The target is ribosomal-protein-alanine acetyltransferase from Methanosarcinaceae.

Target sequence: MIRKAKFSDLKEILEIERMSFPNPWPEGIFYSFTGHPGFVVYQTEKNITGYLIIFVVNSYAHLANIAVHPHHRRQGIGSVLIRWSIEYAARRGLKAIFLEVRENSTQVQEFYRRYGFSVRGRIRNYYPDDNALVMERKVNNK

Starting nanobody, numbered sequentially: DVQLQASGGGSVQAGGSLRLSCVASQNVSSFFKIGWYRQVPGSQRERVALILGQHTAYAGSVEGRFTISRDNAKNSIYLQMNNLKPEDSAVYYCRAYNYGGYWGQGTQVTVSS

Computed backbone of the complex, before any changes:
């Protein structure tokens, strides 16, 4: 079940963040986003097993962070989260969603392609040891 | 490409202050992800301060001592560093992002005991 993140979720969110990324975001970012309509968690019974942060930039949504607990991957949680992000952008009348993904993470790229994202650009040395692909999903049906 | 020119590094005694500046060749108002990173030889760059949209945060080791800011009129990104410690010695890099990622060339900060 997806719902807005609360301060009581942050311990579990930060644990997932540290397990998921070699250079985790500072804790204060998660505190600052708490209550923002684009900061949501996926809750299974009493546990937080995934989260995302998405926010508006001009006429686009930026999907800034998304993670699924390593022990709960391949259970469709990422699919639910990405579909929720698409609905977030559609409800707000935004033109597209943008994100970055490691150039060397081909499985993650294929996941985003399955949900309608395509490569728009490439940023050299975006990560300390890798480039990024900028991927875009258009939101409206024009 | 946008270029970022970093300056303001130098040598300072422990307890001192420095202000790092990073001037962009283009308007910084379009950047929604802005940060300062630091690196000591043999380590990965670590994030020290971040502005993400309207949200600002710091690494625990510098919180309360460092302040990130920007001045859109001057196309500049700043890091005010107060109460410096020898552990803060590193090369500091600025970054700005608006779907093109940009790094500054770095500026050395050396804090002596």
């Amino acid at each position: 079940m997806i719902r807005k993140a609360k301060f009581s979720d942050l311990k579990e969110i930060l644990e997932i963040e540290r397990m998921s990324f070699p250079n985790p975001w500072p804790e204060g970012i998660f505190y600052s986003f708490t209550g923002h309509p684009g900061f949501v968690v996926y809750q299974t019974e009493k546990n937080i097993t995934g989260y995302l942060i998405i926010f508006v930039v001009n006429s686009y949504a930026h999907l800034a962070n998304i993670a699924v607990h390593p022990h709960h991957r391949r259970q469709g949680i990422g699919s639910v989260l990405i579909r929720w992000s698409i609905e977030y952008a559609a409800r707000r009348g935004l033109k597209a969603i943008f994100l970055e993904v490691r150039e060397n993470s081909t499985q993650v790229q294929e996941f985003y392609r399955r949900y309608g994202f395509s490569v728009r650009g490439r940023i050299r040395n975006y990560y300390p040891d890798d480039n990024a692909l900028v991927m875009e999903r258009k939101v409206n049906n024009k | 490409d946008v270029q970022l020119q970093a300056s303001g590094g130098g040598s300072v005694q422990a307890g001192g202050s420095l202000r790092l500046s990073c001037v962009a060749s283009q308007n910084v108002s379009s950047f929604f992800k802005i940060g300062w990173y630091r690196q000591v030889p043999g380590s990965q760059r670590e994030r020290v301060a971040l502005i993400l949209g309207q949200h600002t945060a710091y690494a625990g080791s510098v919180e309360g001592r460092f302040t990130i800011s920007r001045d859109n009129a001057k196309n500049s990104i700043y890091l005010q560093m107060n109460n410096l410690k020898p552990e803060d010695s590193a090369v500091y890099y600025c970054r700005a992002y608006n779907y093109g990622g940009y790094w500054g060339q770095g500026t050395q900060v050396t804090v002596s005991s």

All structures and outcomes here are computed predictions, not laboratory measurements.

The first variant puts methionine in place of the binder's Leu50 and tyrosine in place of Gly53, both in CDR2. Leu50 rests against target Ile29, while Gly53 just grazes target Phe55. Predicted binding is reduced. Met50 reaches target Pro26 as well as Ile29, and Tyr53 lies against Phe55, so the contacts don't explain the decline. The starting design remains the current lead.

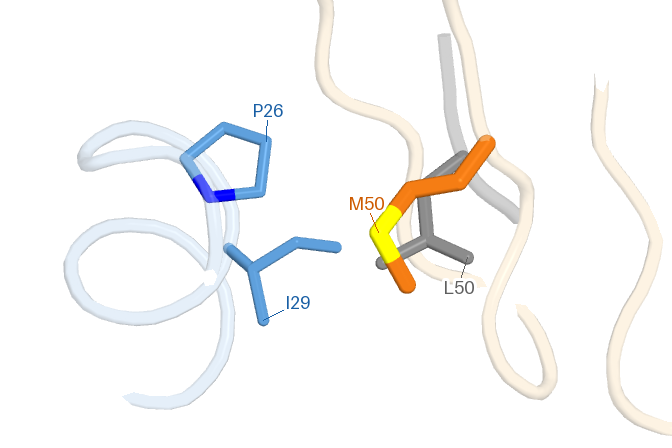
Methionine in place of Leu50 near target Pro26 and Ile29, with the old side chain gray, the new one orange and target residues blue. In every panel, a dashed line is a polar contact in that particular model; the text counts only contacts that most of the models share.

Next come histidine in place of Tyr58 (CDR2) and glutamine in place of Arg95 (CDR3). Tyr58 brushes target Pro26, and Arg95 lies against target Tyr126 and hydrogen-bonds to its backbone. This is a better predicted binder, and both substitutions carry forward. The new residues keep the same contacts, while binder Arg47 gains a hydrogen bond to the backbone of target Asn23 and binder Leu50 meets target Trp25. The interface may have settled differently, but neither substitution can be credited alone.

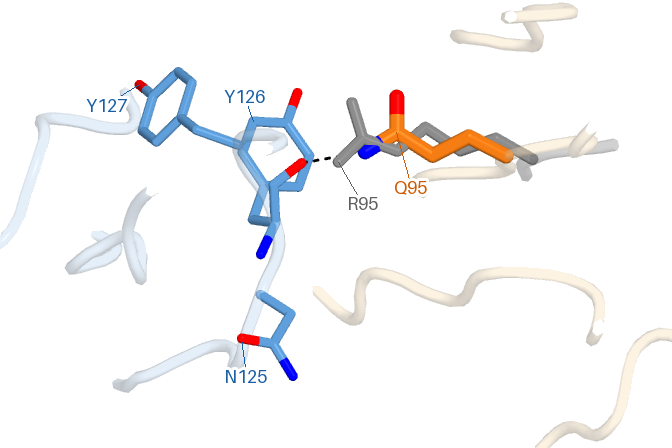
Glutamine in place of Arg95, with target Asn125, Tyr126 and Tyr127.

Leucine in place of Lys33 (CDR1) is paired with asparagine in place of His55 (CDR2). Lys33 hydrogen-bonds to target Tyr126. His55 sits against target Ser32 and Phe33, bonding to the serine's side chain and backbone. Predicted binding is greatly reduced. The variant cannot be placed reliably on the target, so lost hydrogen bonds are only a plausible cause.

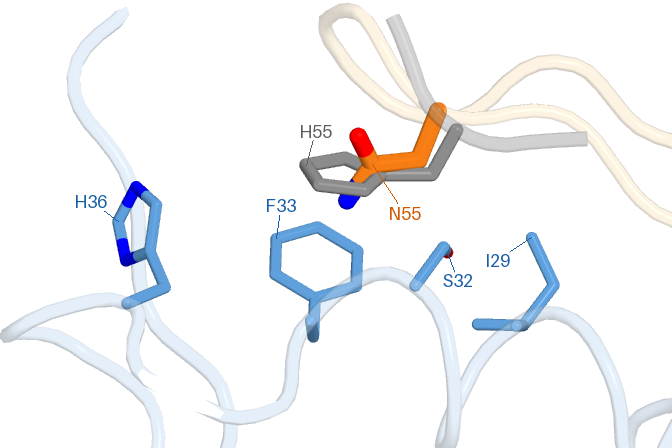
Asparagine in place of His55, with target Ile29, Ser32 and Phe33.

Another variant has tyrosine in place of Leu52 (CDR2) and leucine in place of Tyr97 (CDR3). Leu52 nestles among target Trp25, Phe33 and Phe55, and Tyr97 covers target Glu100, Ile123 and Tyr126. The pair is expected to reduce affinity sharply. Leu97 keeps those partners, while Tyr52 trades Trp25 for target His62 and Ala64. Binder Arg47 and Leu50 lose their recently gained contacts, suggesting that the larger ring shifts the nanobody.

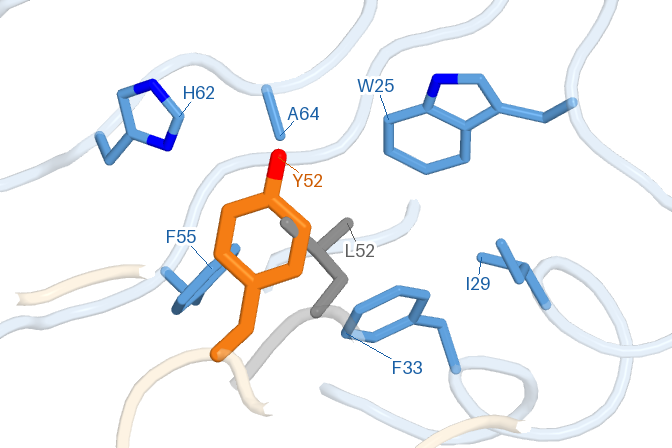
Tyrosine in place of Leu52, with target Trp25, Phe33, Phe55, His62 and Ala64.

Phenylalanine in place of His55 comes with isoleucine in place of Gly101 (CDR3). His55 bonds to target Ser32, and Gly101 only skims target Ile123. The result is a far poorer predicted binder, with no dependable binding geometry. Phenylalanine keeps a ring but cannot make histidine's side-chain hydrogen bonds, which may matter, as may the loss of a flexible glycine.

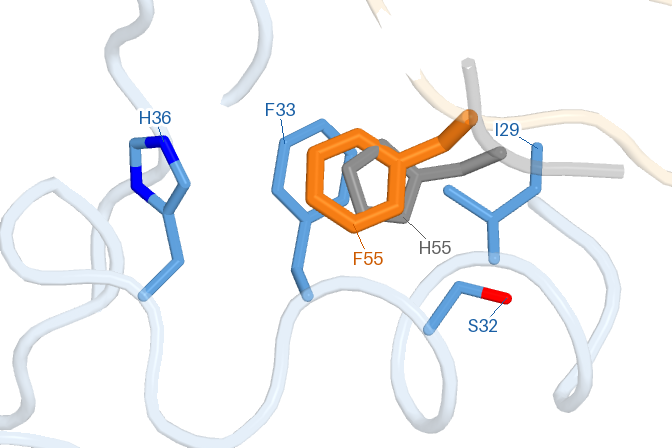
Phenylalanine in place of His55, with target Ile29, Ser32 and Phe33.

In CDR3, valine goes in place of Tyr97 and phenylalanine in place of Gly100. Tyr97 spans target Glu100, Ile123 and Tyr126, whereas the glycine hardly reaches Ile123. Predicted binding is reduced. Val97 retains only Tyr126, and Phe100 still just grazes Ile123. Valine is probably too short to cover this surface, and the added ring offers little in return.

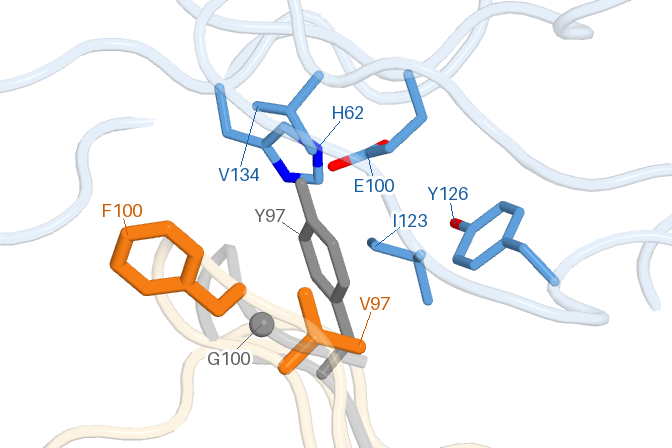
Valine in place of Tyr97 and phenylalanine in place of Gly100, with target Glu100, Ile123 and Tyr126.

Within CDR2, glycine goes in place of Leu50 and serine in place of Ala57. Leu50 contacts target Trp25, Pro26 and Ile29, and Ala57 fits against target Pro26, Gly28 and Ile29. Predicted binding is steeply reduced, and the nanobody's placement becomes uncertain. Removing one side chain and making another polar probably leaves this hydrophobic patch poorly covered.

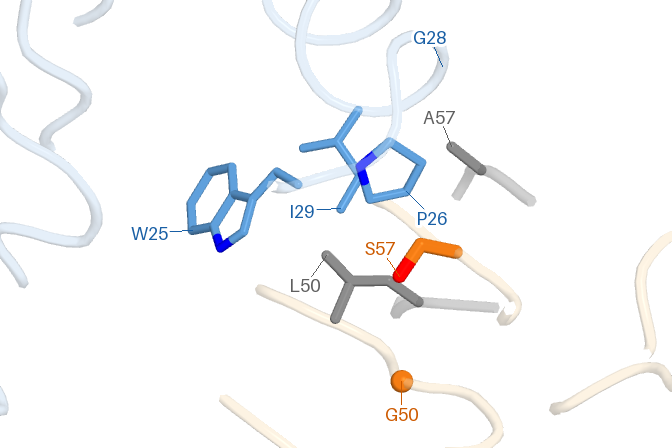
Serine in place of Ala57 and glycine in place of Leu50, with target Trp25, Pro26, Gly28 and Ile29.

The next variant carries arginine in place of Gly53 and phenylalanine in place of Gln95. Gly53 lightly touches target Phe55, and Gln95 rests on target Tyr126 and bonds to its backbone. Predicted binding is improved, and this becomes the current lead, with His58 retained. Arg53 lies along Phe55 and hydrogen-bonds to the backbone of target Val56. Phe95 stays against Tyr126 without the hydrogen bond, while in the binder's framework Arg45 now bonds to the backbone of target Asn125 and Tyr126, and Gln44 meets target Pro128. The broader contact may explain the gain, though either substitution could be responsible.

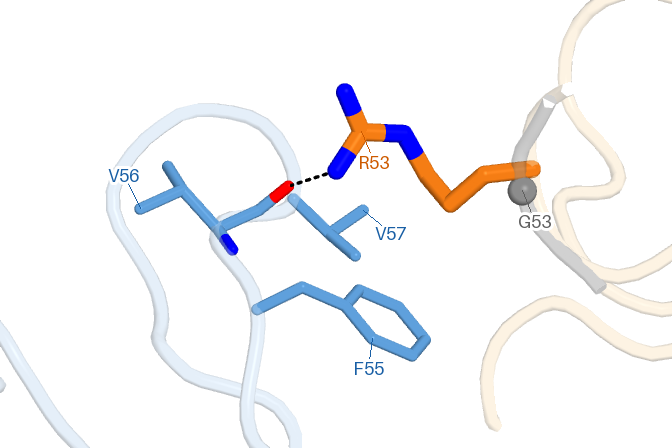
Arginine in place of Gly53, with target Phe55, Val56 and Val57.

Tyrosine in place of Phe95 is then combined with asparagine in place of Tyr99 (CDR3). Phe95 leans on target Tyr126, and Tyr99 on target Phe98. This is a much poorer predicted binder, with no reliable arrangement on the target. Losing the ring against Phe98 could be costly, as could fitting a hydroxyl in at position 95.

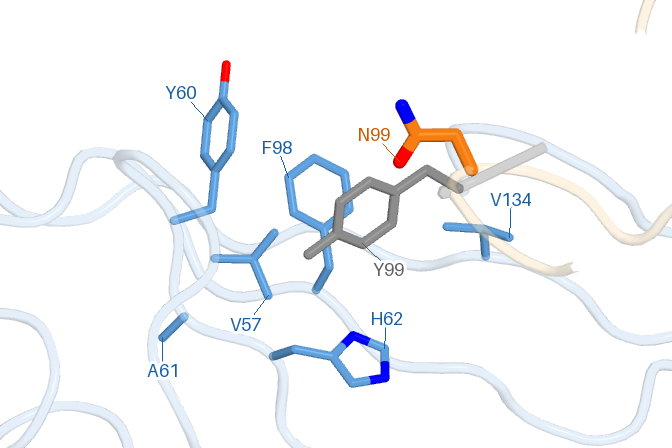
Asparagine in place of Tyr99, laid onto the earlier design's pose, with target Tyr60, His62 and Phe98.

Now take threonine in place of Tyr97 and tyrosine in place of Gly100. In the current lead, Tyr97 touches target His62, Glu100, Ile123 and Tyr126 and hydrogen-bonds to the glutamate, while binder Gly100 skims Ile123. These substitutions are expected to reduce affinity. Both new residues merely brush Ile123. As with valine, a short side chain at 97 seems unable to replace the tyrosine, even with a ring added nearby.

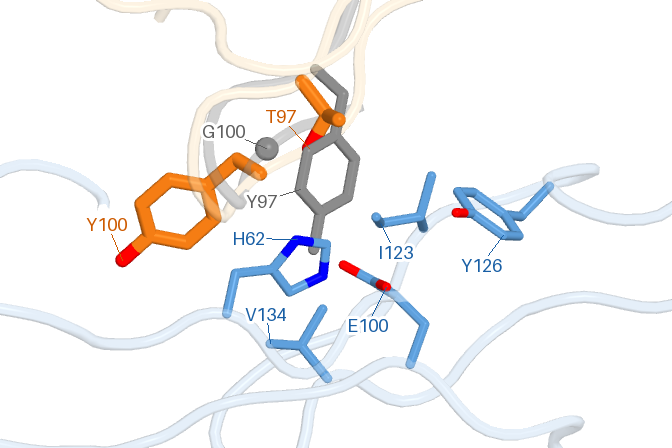
Threonine in place of Tyr97 and tyrosine in place of Gly100, with target His62, Glu100, Ile123 and Tyr126.

Phenylalanine in place of His58 accompanies isoleucine in place of Tyr99. His58 has only glancing contact with target Pro26, and Tyr99 sits against target Phe98. Predicted binding is reduced. Phe58 remains marginal, and Ile99 touches target Tyr60 as well as Phe98. Binder Arg45 loses its bond to target Tyr126 and binder Arg47 slips off Pro26, so the cost may lie in those framework contacts.

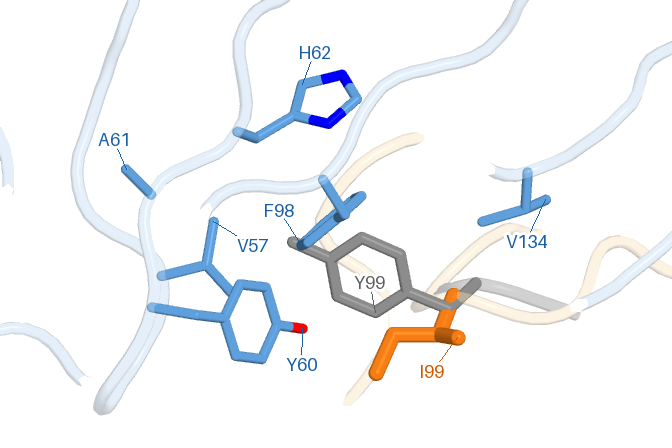
Isoleucine in place of Tyr99, with target Tyr60, His62 and Phe98.

A CDR1 variant has leucine in place of Lys33 and valine in place of Ile34. Lys33 here forms a salt bridge with target Glu100 and a hydrogen bond to target Tyr126, while Ile34 has no consistent partner on the target. Predicted binding is greatly reduced. Neither new residue holds a contact, and binder Arg45 loses its bonds to the backbone of target Asn125, Tyr126 and Tyr127. The missing charge is the likelier cause, consistent with the earlier Leu33 variant, although neither isolates it.

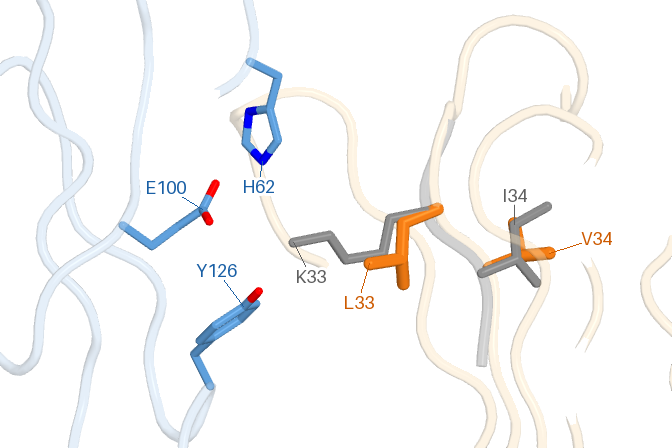
Leucine in place of Lys33 and valine in place of Ile34, with target His62, Glu100 and Tyr126.

Aspartate in place of Phe95 and valine in place of Tyr99 change the residues facing target Tyr126 and Phe98, respectively. The variant is a far poorer predicted binder and finds no trustworthy position on the target. Plausibly, two aromatic contacts are lost and a carboxylate is a poor partner for the Tyr126 ring.

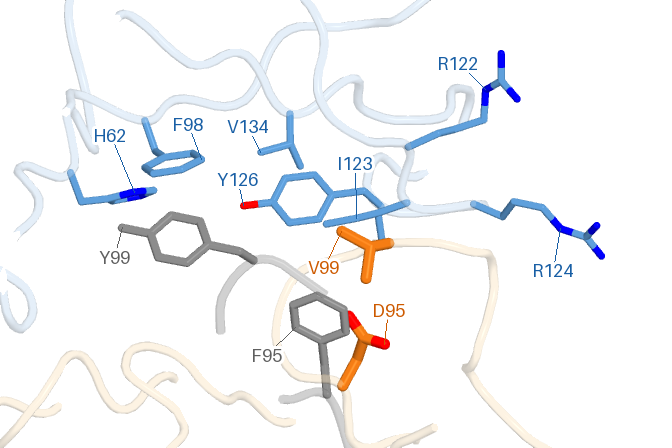
Valine in place of Tyr99 and aspartate in place of Phe95, laid onto the earlier design's pose, with target Phe98, Ile123 and Tyr126.

Next is tryptophan in place of His58, with threonine in place of Tyr99. His58 grazes target Pro26, and Tyr99 meets target Phe98. The combination is expected to reduce affinity substantially. Trp58 still scarcely reaches Pro26 and Thr99 keeps Phe98, but binder Arg45 loses its bonds to the target backbone from Asn125 to Tyr127. A smaller residue at 99 may let the nanobody shift, though the bulky tryptophan could also contribute.

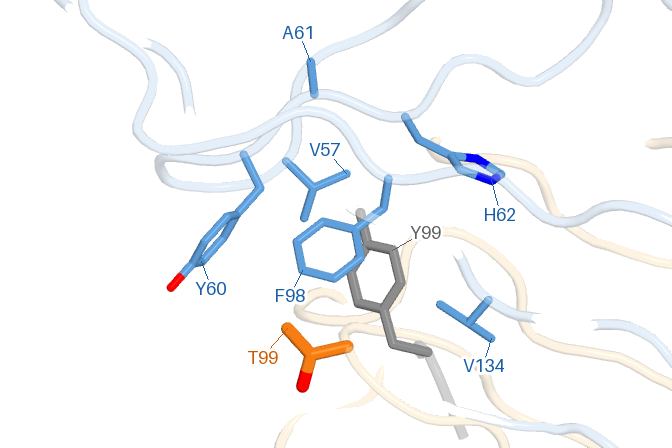
Threonine in place of Tyr99, with target Tyr60, His62 and Phe98.

Isoleucine in place of Leu52 is tried with leucine in place of Arg53. Leu52 sits among target Trp25, Phe33 and Phe55, and Arg53 contacts Phe55 and bonds to the backbone of target Val56. Predicted binding is essentially unchanged, and the current lead stays. Ile52 keeps the same aromatic partners, and Leu53 keeps Phe55 without the hydrogen bond, which suggests that this bond is dispensable.

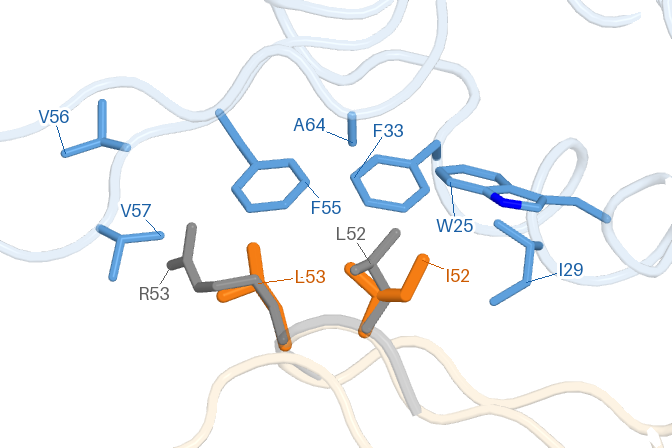
Isoleucine in place of Leu52 and leucine in place of Arg53, with target Trp25, Phe33, Phe55 and Val56.

Another CDR2 variant puts arginine in place of Gln54 and tyrosine in place of His55. Gln54 makes no lasting target contact, while His55 bonds to target Ser32 and touches Phe33. It is a poorer predicted binder. Arg54 finds no partner either, and Tyr55 lies against target Gly28, Ile29 and Ser32 without hydrogen bonding. Binder Lys33 loses its salt bridge and Arg45 its bonds to target Asn125 and Tyr126, so His55 may help set the orientation of the whole nanobody.

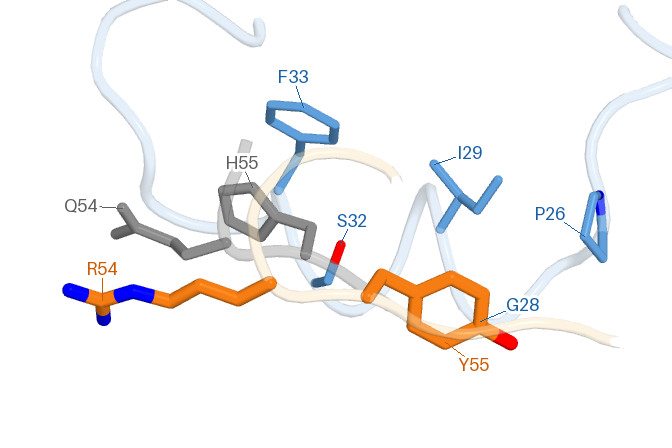
Tyrosine in place of His55 and arginine in place of Gln54, with target Gly28, Ile29, Ser32 and Phe33.

The best design overall has arginine in place of Gly53, histidine in place of Tyr58 and phenylalanine in place of Arg95. It is a far better predicted binder than the starting nanobody, and its interface is modelled with confidence.

Final sequence: DVQLQASGGGSVQAGGSLRLSCVASQNVSSFFKIGWYRQVPGSQRERVALILRQHTAHAGSVEGRFTISRDNAKNSIYLQMNNLKPEDSAVYYCFAYNYGGYWGQGTQVTVSS

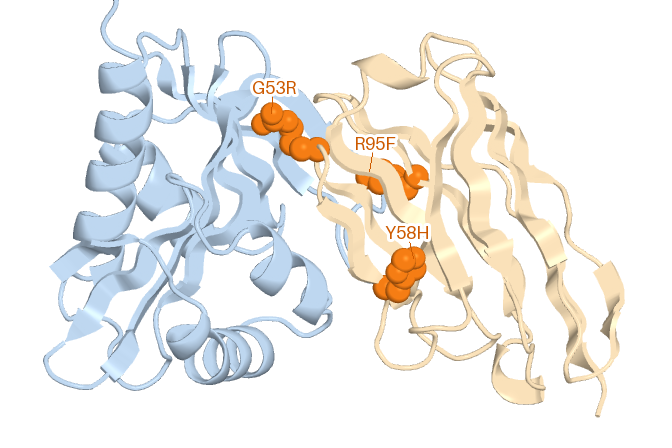
The final complex, with the target pale blue, the binder pale orange and the side chains that differ from the start as orange spheres.

The predictions favor a binder that covers this target's aromatic and hydrophobic surfaces while keeping a few polar anchors. In CDR2, that means nonpolar Leu50 and Ala57 near target Ile29, leucine or isoleucine at 52, and arginine or leucine at 53 against target Phe55, which CDR1's Phe32 also contacts. In CDR3 they favor rings: Phe95 on target Tyr126, Tyr97 across target Glu100 and Ile123, and Tyr99 on target Phe98. The favored anchors are binder Lys33 to target Glu100, binder His55 to target Ser32, and framework Arg45 and Arg47 to the backbone of target loops.

They disfavor removing the charge at 33, replacing His55, shrinking 97 or 99, stripping the side chain from 50, and placing tyrosine at 52 or aspartate at 95. Larger rings at binder positions 58 and 100 add no firm contact. Because every variant changes two residues, these preferences for single positions remain inferences.